Mutational analysis of a minibinder against major sperm protein

The target was major sperm protein from Rhabditida: MAQSVPPGDIATQPGTKIVFNAPYDDKHTYHIKVTNSSARRIGWAFKTTNMKRLGVDPAAGVLDPKENALIAVSCDAFAYGQEDTNNDRVTIEWTNTPDGAAKQFRREWFQGDGMVRRKNLPIEYNP

The starting minibinder had this sequence: SMSRQERALYLGLKLGGMKYVREYEEFMRKGLGSYEDFAKSIAPDAKTFLKRLVTQSRVHLLTDRSLTEKEIKEYEEAINELKKLLKEKYGVEI

This is the structural model for those sequences.
Amino acid sequence: MAQSVPPGDIATQPGTKIVFNAPYDDKHTYHIKVTNSSARRIGWAFKTTNMKRLGVDPAAGVLDPKENALIAVSCDAFAYGQEDTNNDRVTIEWTNTPDGAAKQFRREWFQGDGMVRRKNLPIEYNP
Amino acid sequence: SMSRQERALYLGLKLGGMKYVREYEEFMRKGLGSYEDFAKSIAPDAKTFLKRLVTQSRVHLLTDRSLTEKEIKEYEEAINELKKLLKEKYGVEI
């Protein structure tokens, strides 16, 4: 049963994309709320497509069922309209933790045979 | 021929910042400066770039299923060296 169970859903707020607003002459920070909507504890990790412009904090963690975390997504100042932003996104990956595991992120959870789910949140930059 | 810090930056880029590996190789081949000079050439400041590199490299190390035990050890050592550099030079502990 447990070994055949794929990771359940998460919810993100915002659910589909992250939006930053002009002007882009200073750093912007937007918080994403990630909620474990499933019945099992998950390990999660955030990746970005552009570490020059984008930061995430925290970048990895553990969430019990119905628990949430706030992730700061930051964008450095940049030359809006001159730099290519079309591929800017963050991605959350998550997987079930083993039954009885301590509530501390373990590399083995992503490196084993368990299914890893993925959700992309594109970043839009309003003029 | 790379120093310990230069090698750690190379491995961190290879693991977490892939698109900058070729740029870094060329920069070092041409003798254009230190790792800080490279970081400043592609980011607002070296501290911010290194902090993000360590963060993303850790994530990639934790989530990449294709790495061998030898590669994991090598990347862990590189990340630890970059963390040491951040702490010693910039006062950042992560």
């Amino acid at each position: 049963m447990a070994q055949s169970v794929p990771p359940g859903d998460i919810a993100t707020q915002p659910g589909t994309k992250i939006v930053f607003n002009a002007p882009y002459d200073d750093k912007h920070t937007y918080h994403i709320k990630v909620t474990n909507s499933s019945a099992r504890r998950i390990g999660w990790a955030f990746k970005t497509t552009n570490m020059k412009r984008l930061g995430v904090d925290p970048a990895a963690g553990v969430l019990d069922p119905k628990e949430n975390a706030l992730i700061a997504v930051s964008c450095d100042a940049f030359a809006y309209g001159q730099e290519d932003t079309n591929n800017d996104r963050v991605t959350i990956e998550w997987t079930n933790t083993p039954d009885g595991a301590a509530k501390q992120f373990r590399r083995e959870w992503f490196q084993g045979d368990g299914m890893v789910r993925r959700k992309n949140l594109p970043i839009e930059y309003n003029p | 021929s790379m120093s310990r810090q230069e090698r750690a930056l190379y491995l961190g880029l290879k693991l977490g910042g892939m698109k900058y590996v070729r740029e870094y190789e060329e920069f070092m081949r041409k003798g254009l400066g230190s790792y800080e000079d490279f970081a400043k050439s592609i980011a607002p400041d070296a501290k911010t770039f290194l902090k993000r590199l360590v963060t993303q490299s850790r994530v990639h190390l934790l989530t990449d299923r294709s790495l061998t035990e030898k590669e994991i050890k090598e990347y862990e050592e590189a990340i630890n060296e970059l963390k040491k550099l951040l702490k010693e030079k910039y006062g950042v502990e992560i």

Every structure and binding outcome described here was predicted by computation, not measured.

1. Where p.Tyr20Asp/p.Arg52Gln/p.His60Glu was introduced, the binder's predicted affinity fell. Originally, its Tyr20 lay against target Met51 and its His60 against target Lys47, while its Arg52 paired with target Asp76 and hydrogen-bonded to the target backbone at Met51 and Lys52. The variant could not be placed reliably on the target, and no single mutation could be blamed. The starting design remained the parent, the best design so far and the basis for the next variant.

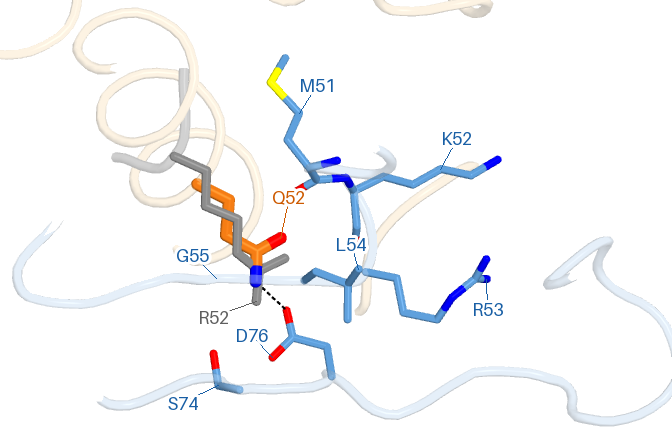
The p.Arg52Gln site, with the old side chain in gray, the new one in orange and target residues, including Met51, Lys52 and Asp76, in blue. Only one of the repeated predictions is pictured each time, with dashes for its possible hydrogen bonds; the text goes by what most predictions agree on, which may be fewer bonds.

2. Predicted binding by the p.Leu61Asp variant far surpassed that of the parent. Leu61, in binder helix 4, had used its backbone to hydrogen-bond to target Gln111. Aspartate instead formed a salt bridge with target Lys47, despite the like charge of target Glu93 nearby. The binder also shifted, bringing its Glu23 into a salt bridge with target Lys52, so the gain may have reflected the whole rearrangement. This variant became the parent.

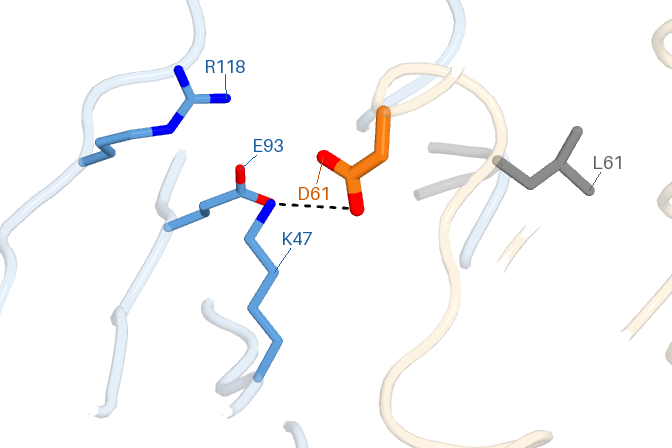
The p.Leu61Asp site with target Lys47, Glu93 and Arg118, the old binder superimposed on the new pose.

3. The p.Lys19Asp/p.Leu53Phe/p.Thr55Lys variant's computed affinity for the target decreased sharply. In the parent, binder Lys19 hydrogen-bonded to the backbone of target Thr49, and binder Leu53 and Thr55 rested on target Met51 and Ala59, respectively. No dependable complex emerged. Charge reversal or added bulk at these contacts could have been responsible, but the effects were not separated.

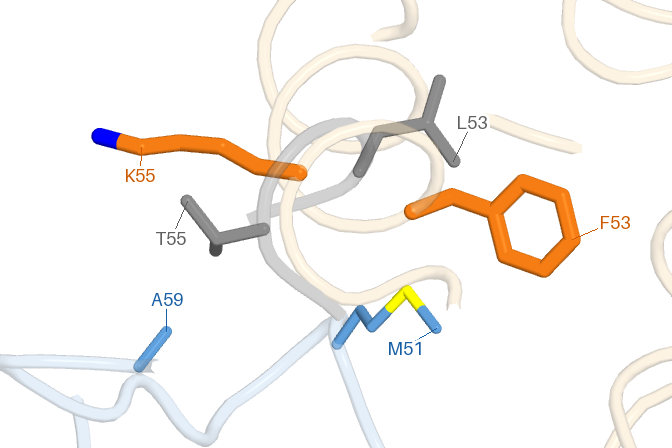
The p.Leu53Phe/p.Thr55Lys sites beside target Met51 and Ala59.

4. For p.His60Phe, the predicted consequence for complex formation was a large loss. The parent's His60, in helix 4, hydrogen-bonded to target Glu93 and nestled against both that residue and target Phe110. The variant had no convincing binding mode. Phenylalanine retains an aromatic ring but lacks histidine's nitrogens, suggesting that the site needed polar bonding as well as shape.

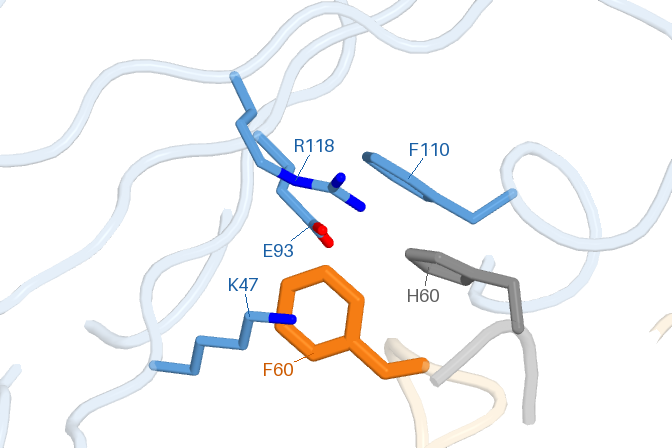
The p.His60Phe site with target Lys47, Glu93 and Phe110, the variant superimposed on the parent's pose.

5. With p.Met18Glu/p.Arg29Lys/p.Asp61Leu in place, modelled affinity dropped. Binder positions 18 and 29, in helix 2, made no persistent target contact before or after. Leucine at 61 gave up the salt bridge to target Lys47 and only grazed target Arg107 and Gln111. The binder moved, separating its Glu23 from target Lys52. These lost charge pairs offered a plausible explanation, and the parent kept Asp61.

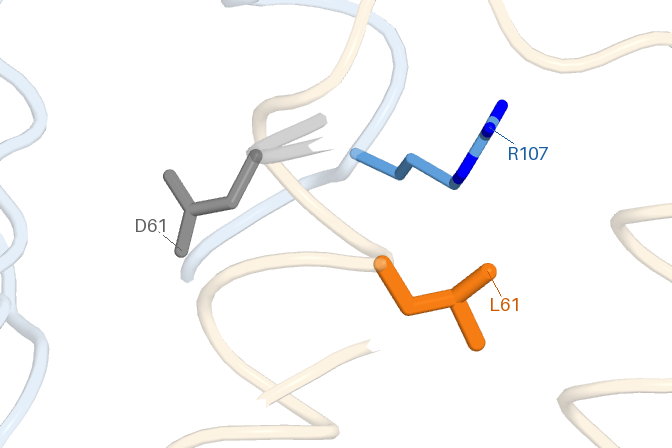
The p.Asp61Leu site near target Arg107, the old binder overlaid on the new pose.

6. Computed binding by the p.Gly16Val variant trailed far behind that of the parent. Gly16, in binder helix 1, had made only glancing contact with target Met51. Valine added a branched nonpolar side chain there, but the resulting complex was too uncertain for contacts to explain the loss.

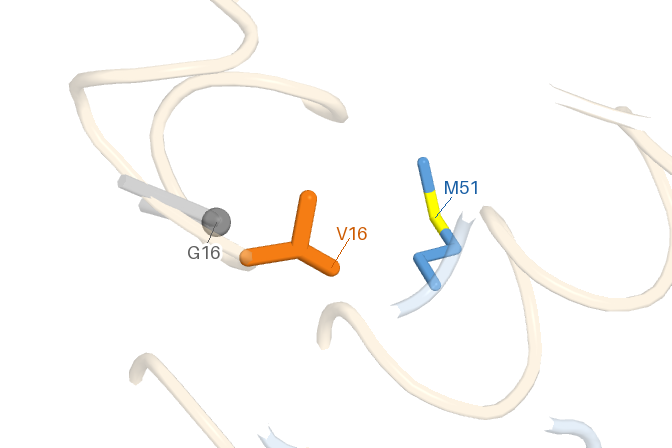
The p.Gly16Val site beside target Met51.

7. The p.Gly16Trp variant's predicted affinity decreased steeply. The largest side chain replaced a binder glycine that had just reached target Met51, and no reliable arrangement of the two proteins was found. Crowding by the indole ring was conceivable but unconfirmed, and the parent was unchanged.

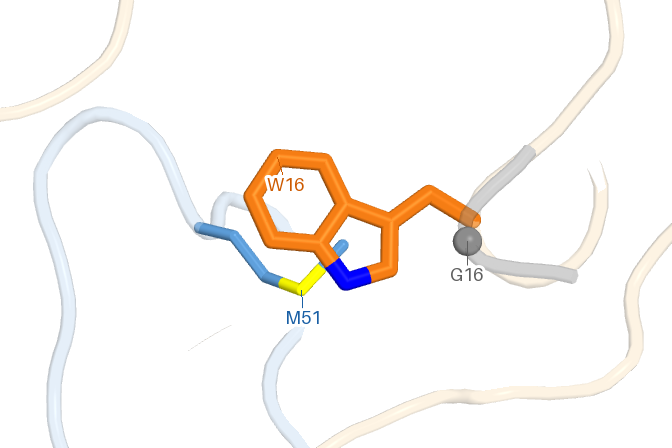
The p.Gly16Trp site and target Met51, the variant overlaid on the parent's pose.

8. The modelled effect of p.Asp61Glu on complex formation was a large loss. Binder Asp61 had paired with target Lys47 while lying close to target Glu93. Glutamate kept the charge but added a methylene group, and the variant could not be positioned with confidence. Negative charge alone was evidently insufficient, perhaps because its placement between attracting and repelling neighbours mattered.

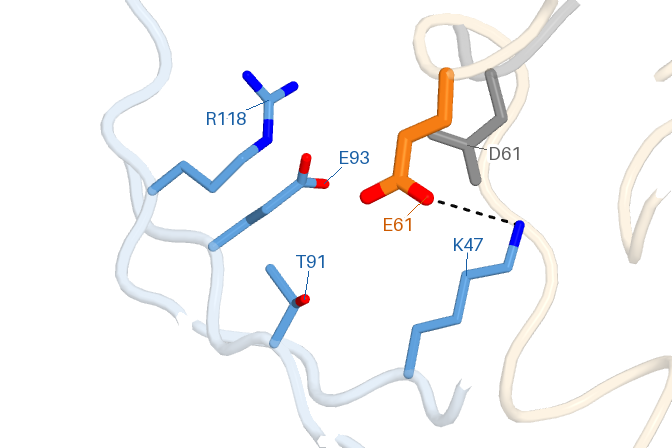
The p.Asp61Glu site among target Lys47, Thr91, Glu93 and Arg118.

9. Where p.Ile42Pro/p.Gln56Met/p.His60Leu was introduced, expected affinity fell markedly. Ile42, in binder helix 3, had leaned on target Lys52. Binder Gln56 had hydrogen-bonded to target Thr48 and Leu54, and binder His60 to target Glu93. No trustworthy complex was obtained. Proline can disrupt a helix, and the other replacements removed polar groups, so any of the three might have contributed.

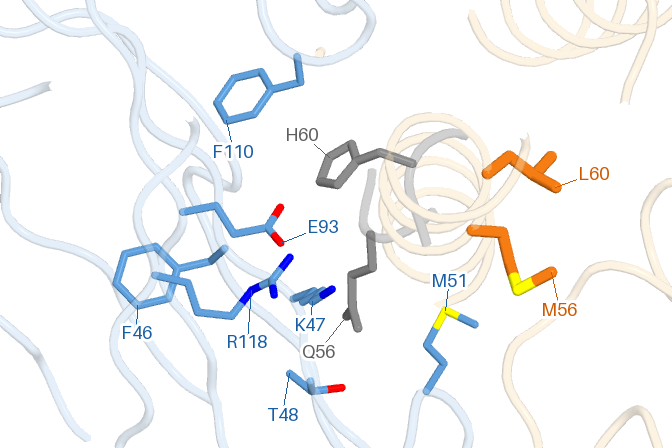
The p.Gln56Met/p.His60Leu sites with target Lys47, Thr48, Glu93 and Phe110, the variant superimposed on the parent's pose.

10. Predicted binding by the p.Gly16Val/p.Ile42Met/p.Ser66Asp variant surpassed that of the parent. Binder Val16 settled against target Met51, as did binder Phe49. The binder's Met42 preserved isoleucine's contact with target Lys52, and its loop position 66 still had no lasting partner. Fuller nonpolar contact around target Met51 may have helped. Because valine alone had fared badly in variant 6, its accommodation apparently depended on one or both accompanying mutations. All three were carried forward.

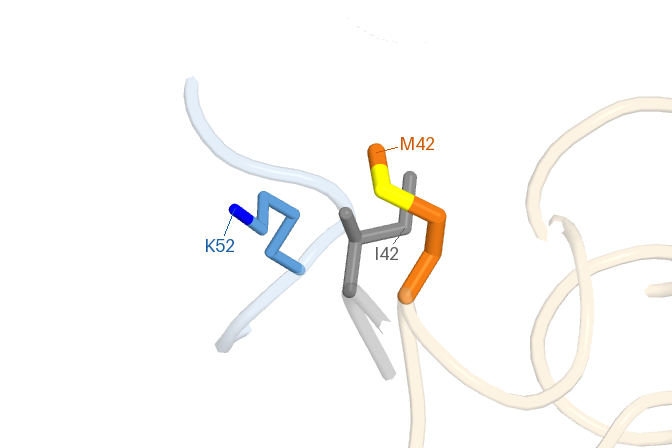
The p.Ile42Met site beside target Lys52.

11. The p.Thr55Ile variant's computed affinity decreased greatly. Thr55, in binder helix 4, had rested on target Ala59, whereas isoleucine met target Asp57, a poor partner for a hydrocarbon side chain. The binder shifted, and its hydrogen bonds from Arg52 to target Leu54 and from Val54 to target Arg107 disappeared. The larger residue thus seemed to disturb contacts beyond its own.

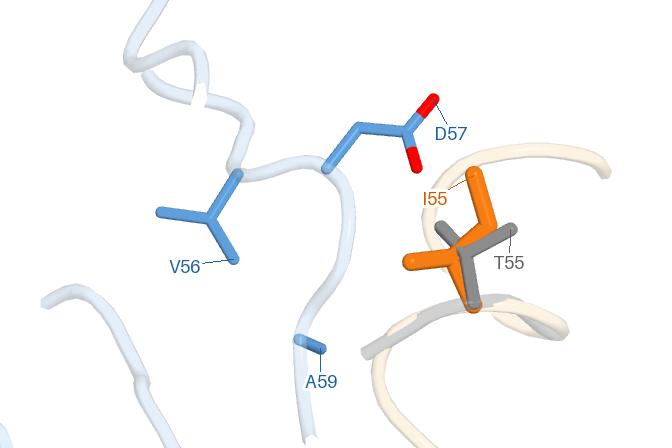
The p.Thr55Ile site with target Val56, Asp57 and Ala59, the old binder superimposed on the new pose.

12. For p.Glu23His, the predicted consequence was a large loss of binding. Glu23, in binder helix 2, had formed a salt bridge with target Lys52, whereas histidine found no stable contact. Binder Arg52 regained a hydrogen bond to that lysine's backbone, which apparently could not compensate. The result argued for a negative charge at position 23, and the parent retained it.

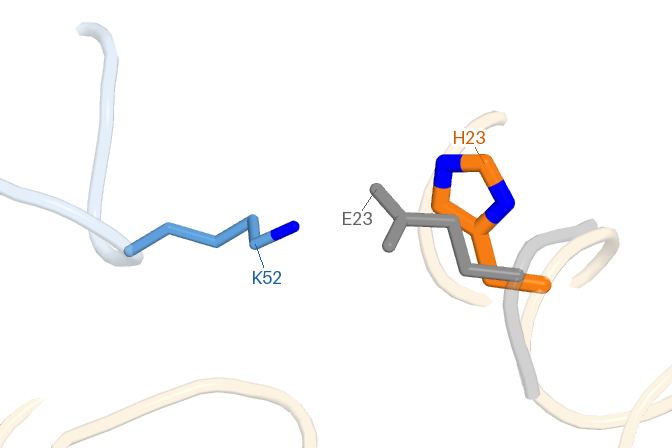
The p.Glu23His site and target Lys52.

13. With p.Val92Ile in place, modelled affinity was essentially preserved. This binder loop position had no sustained contact with the target as either residue, consistent with tolerance of a conservative change. A hydrogen bond between binder Ser57 and target Arg107 vanished at little apparent cost. The mutation was not carried forward.

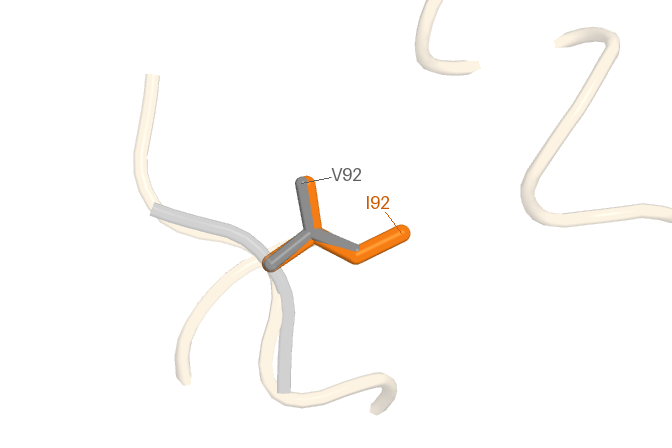
The p.Val92Ile site, with no target residue near enough to be drawn.

14. Expected binding by the p.Glu23Lys/p.Leu53Val/p.His60Tyr variant fell far short of the parent's. Binder Glu23 had paired with target Lys52, binder Leu53 had touched target Met51, and binder His60 had hydrogen-bonded to target Glu93. The variant lacked a credible bound structure. Repulsion between lysines, reduced nonpolar reach and an oversized ring were all possible causes.

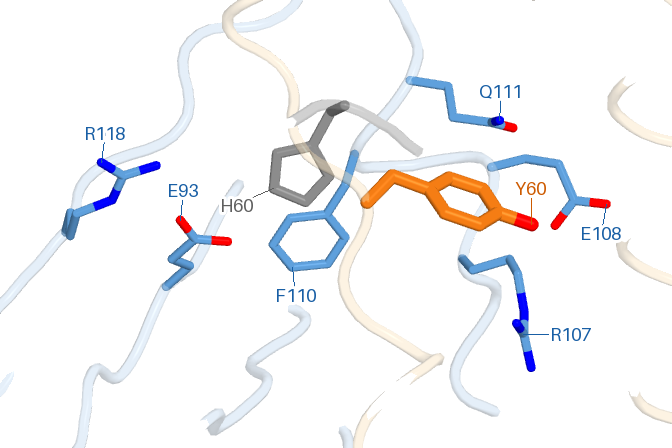
The p.His60Tyr site among target residues including Glu93, Arg107 and Phe110.

15. The p.Pro44Asn/p.Gln56Met/p.Ile79His variant's predicted affinity decreased substantially. Binder Met56 still touched target Thr48 and Met51 but could not reproduce glutamine's hydrogen bonds to that threonine. Asn44, in a binder loop, and His79, in binder helix 5, merely brushed target Asp76 and Arg107, respectively, where their predecessors had fitted closely. With all three sites loosened, the loss could not be assigned to one.

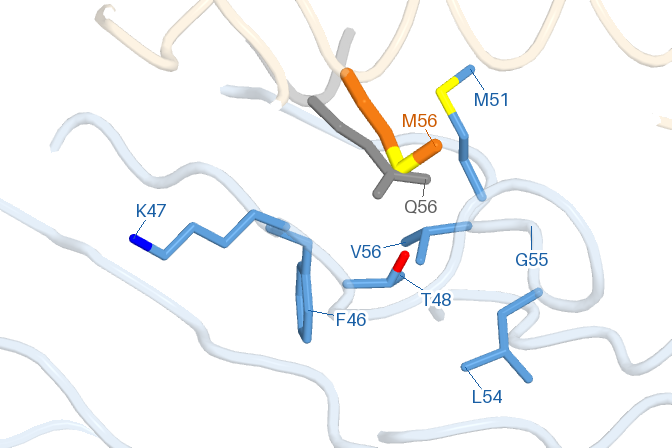
The p.Gln56Met site with target residues including Lys47, Thr48 and Met51.

16. The computed effect of p.Lys19Ala/p.His60Ile/p.Glu76Gln on complex formation was a large loss. The replacements removed the groups through which binder Lys19 and His60 had hydrogen-bonded to target Thr49 and Glu93, respectively. They also neutralized Glu76 in binder helix 5, a salt-bridge partner of target Arg107. Diminished polar complementarity was a reasonable inference, although the variant's placement was too doubtful to inspect.

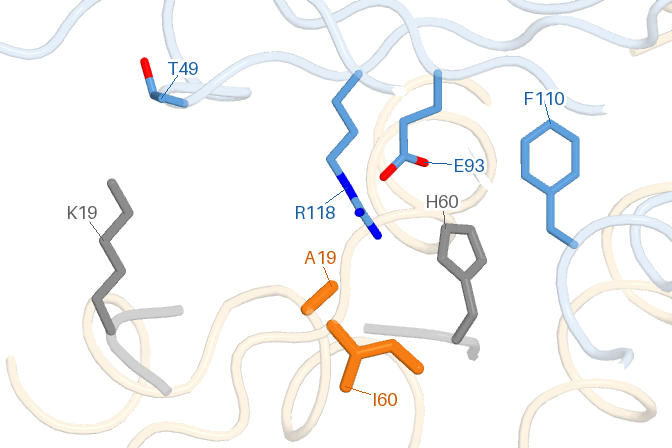
The p.Lys19Ala/p.His60Ile sites with target Thr49, Glu93 and Phe110, the variant overlaid on the parent's pose.

17. Where p.Asp61Leu was introduced alone, predicted affinity climbed steeply. Binder position 61 exchanged its salt bridge with target Lys47 for a backbone hydrogen bond to target Arg107, and no longer held a like charge near target Glu93. The binder shifted, setting its Val59 against target Lys47 and Ala59 and bonding its Gln56 to the backbone of target Phe46. Aspartate had been strongly preferred in variant 2, so the preference apparently depended on the mutations acquired in variant 10. This variant became the parent.

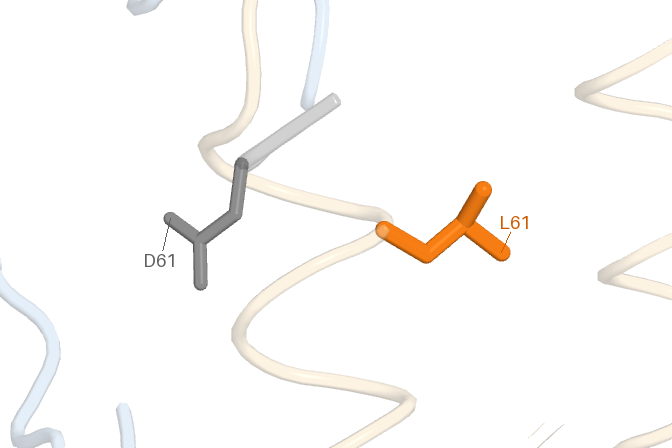
The p.Asp61Leu site, the old binder superimposed on the new pose, with no target residue close enough to be drawn.

18. Modelled binding by the p.Arg65Val variant resembled that of the parent. From a binder loop, Arg65 had hydrogen-bonded to the target backbone at Phe110, Gly112 and Gly114, whereas valine only skimmed target Phe110 and Gln111. The contacts did not explain this tolerance, although bonds that compete with water can yield little net benefit. The parent kept arginine.

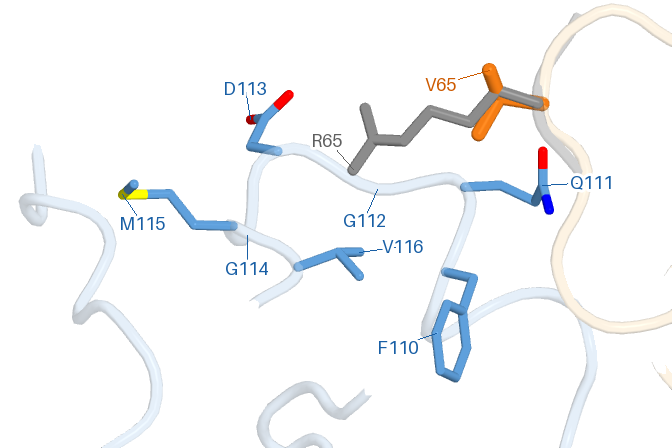
The p.Arg65Val site beside the target segment from Phe110 to Val116.

19. The p.Glu23Lys/p.Arg52Ser/p.Leu53Phe variant's computed affinity decreased drastically. Binder Glu23 and Arg52 had formed salt bridges with target Lys52 and Asp76, respectively, and binder Leu53 had adjoined target Met51. No well-defined complex resulted. Removing both charge pairs while enlarging a nonpolar contact plausibly undermined this patch, though individual contributions remained unresolved.

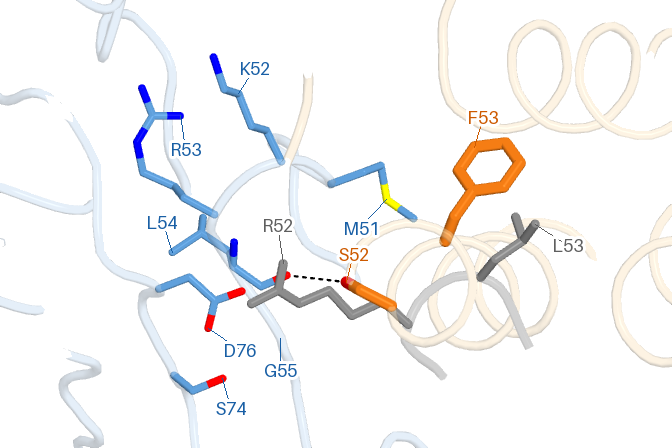
The p.Arg52Ser/p.Leu53Phe sites with target residues including Met51, Leu54 and Asp76.

The best design overall was variant 17, which differed from the start by p.Gly16Val/p.Ile42Met/p.Ser66Asp and was predicted to bind far better, with a confidently modelled interface. Its sequence was: SMSRQERALYLGLKLVGMKYVREYEEFMRKGLGSYEDFAKSMAPDAKTFLKRLVTQSRVHLLTDRDLTEKEIKEYEEAINELKKLLKEKYGVEI

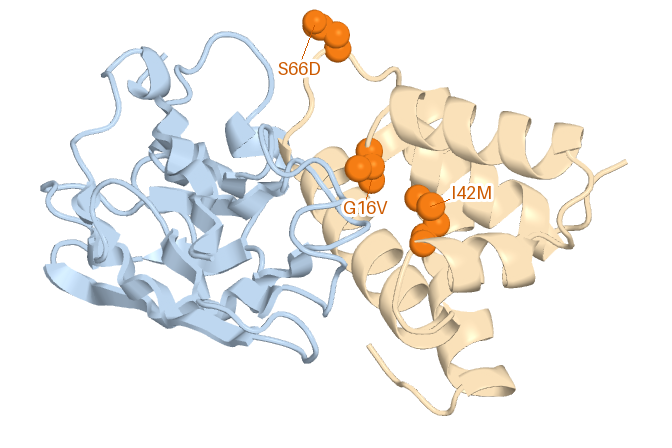
The whole final complex, with the target in pale blue, the binder in pale orange and the side chains that differ from the start as orange spheres.

The predictions favored a binder that surrounded target Met51 with nonpolar surface, supplied by its Val16, Tyr20, Phe49 and Leu53, and bordered that patch with complementary charges: binder Glu23 for target Lys52, and binder Arg52 for target Asp76. Further along binder helix 4, Gln56 offered an amide to the target backbone, Val59, His60 and Thr63 gathered around target Lys47, and Leu62 covered target Phe105 and Arg107. An acidic partner for target Lys47 came from binder Asp64 in the adjoining loop.

The predictions disfavored histidine at binder position 23, isoleucine at 55, phenylalanine at 60, glutamate at 61 and tryptophan at 16, each tested singly. All other replacements of binder His60, and those of Lys19, Arg52, Leu53 and Gln56, also fared poorly, but were tested only in combinations. Binder loop positions 65 and 92 tolerated the changes tried. At binder positions 16 and 61, the favored residue depended on context: valine and leucine did best in the design that also carried Met42 and Asp66, so the predictions supported keeping these four together.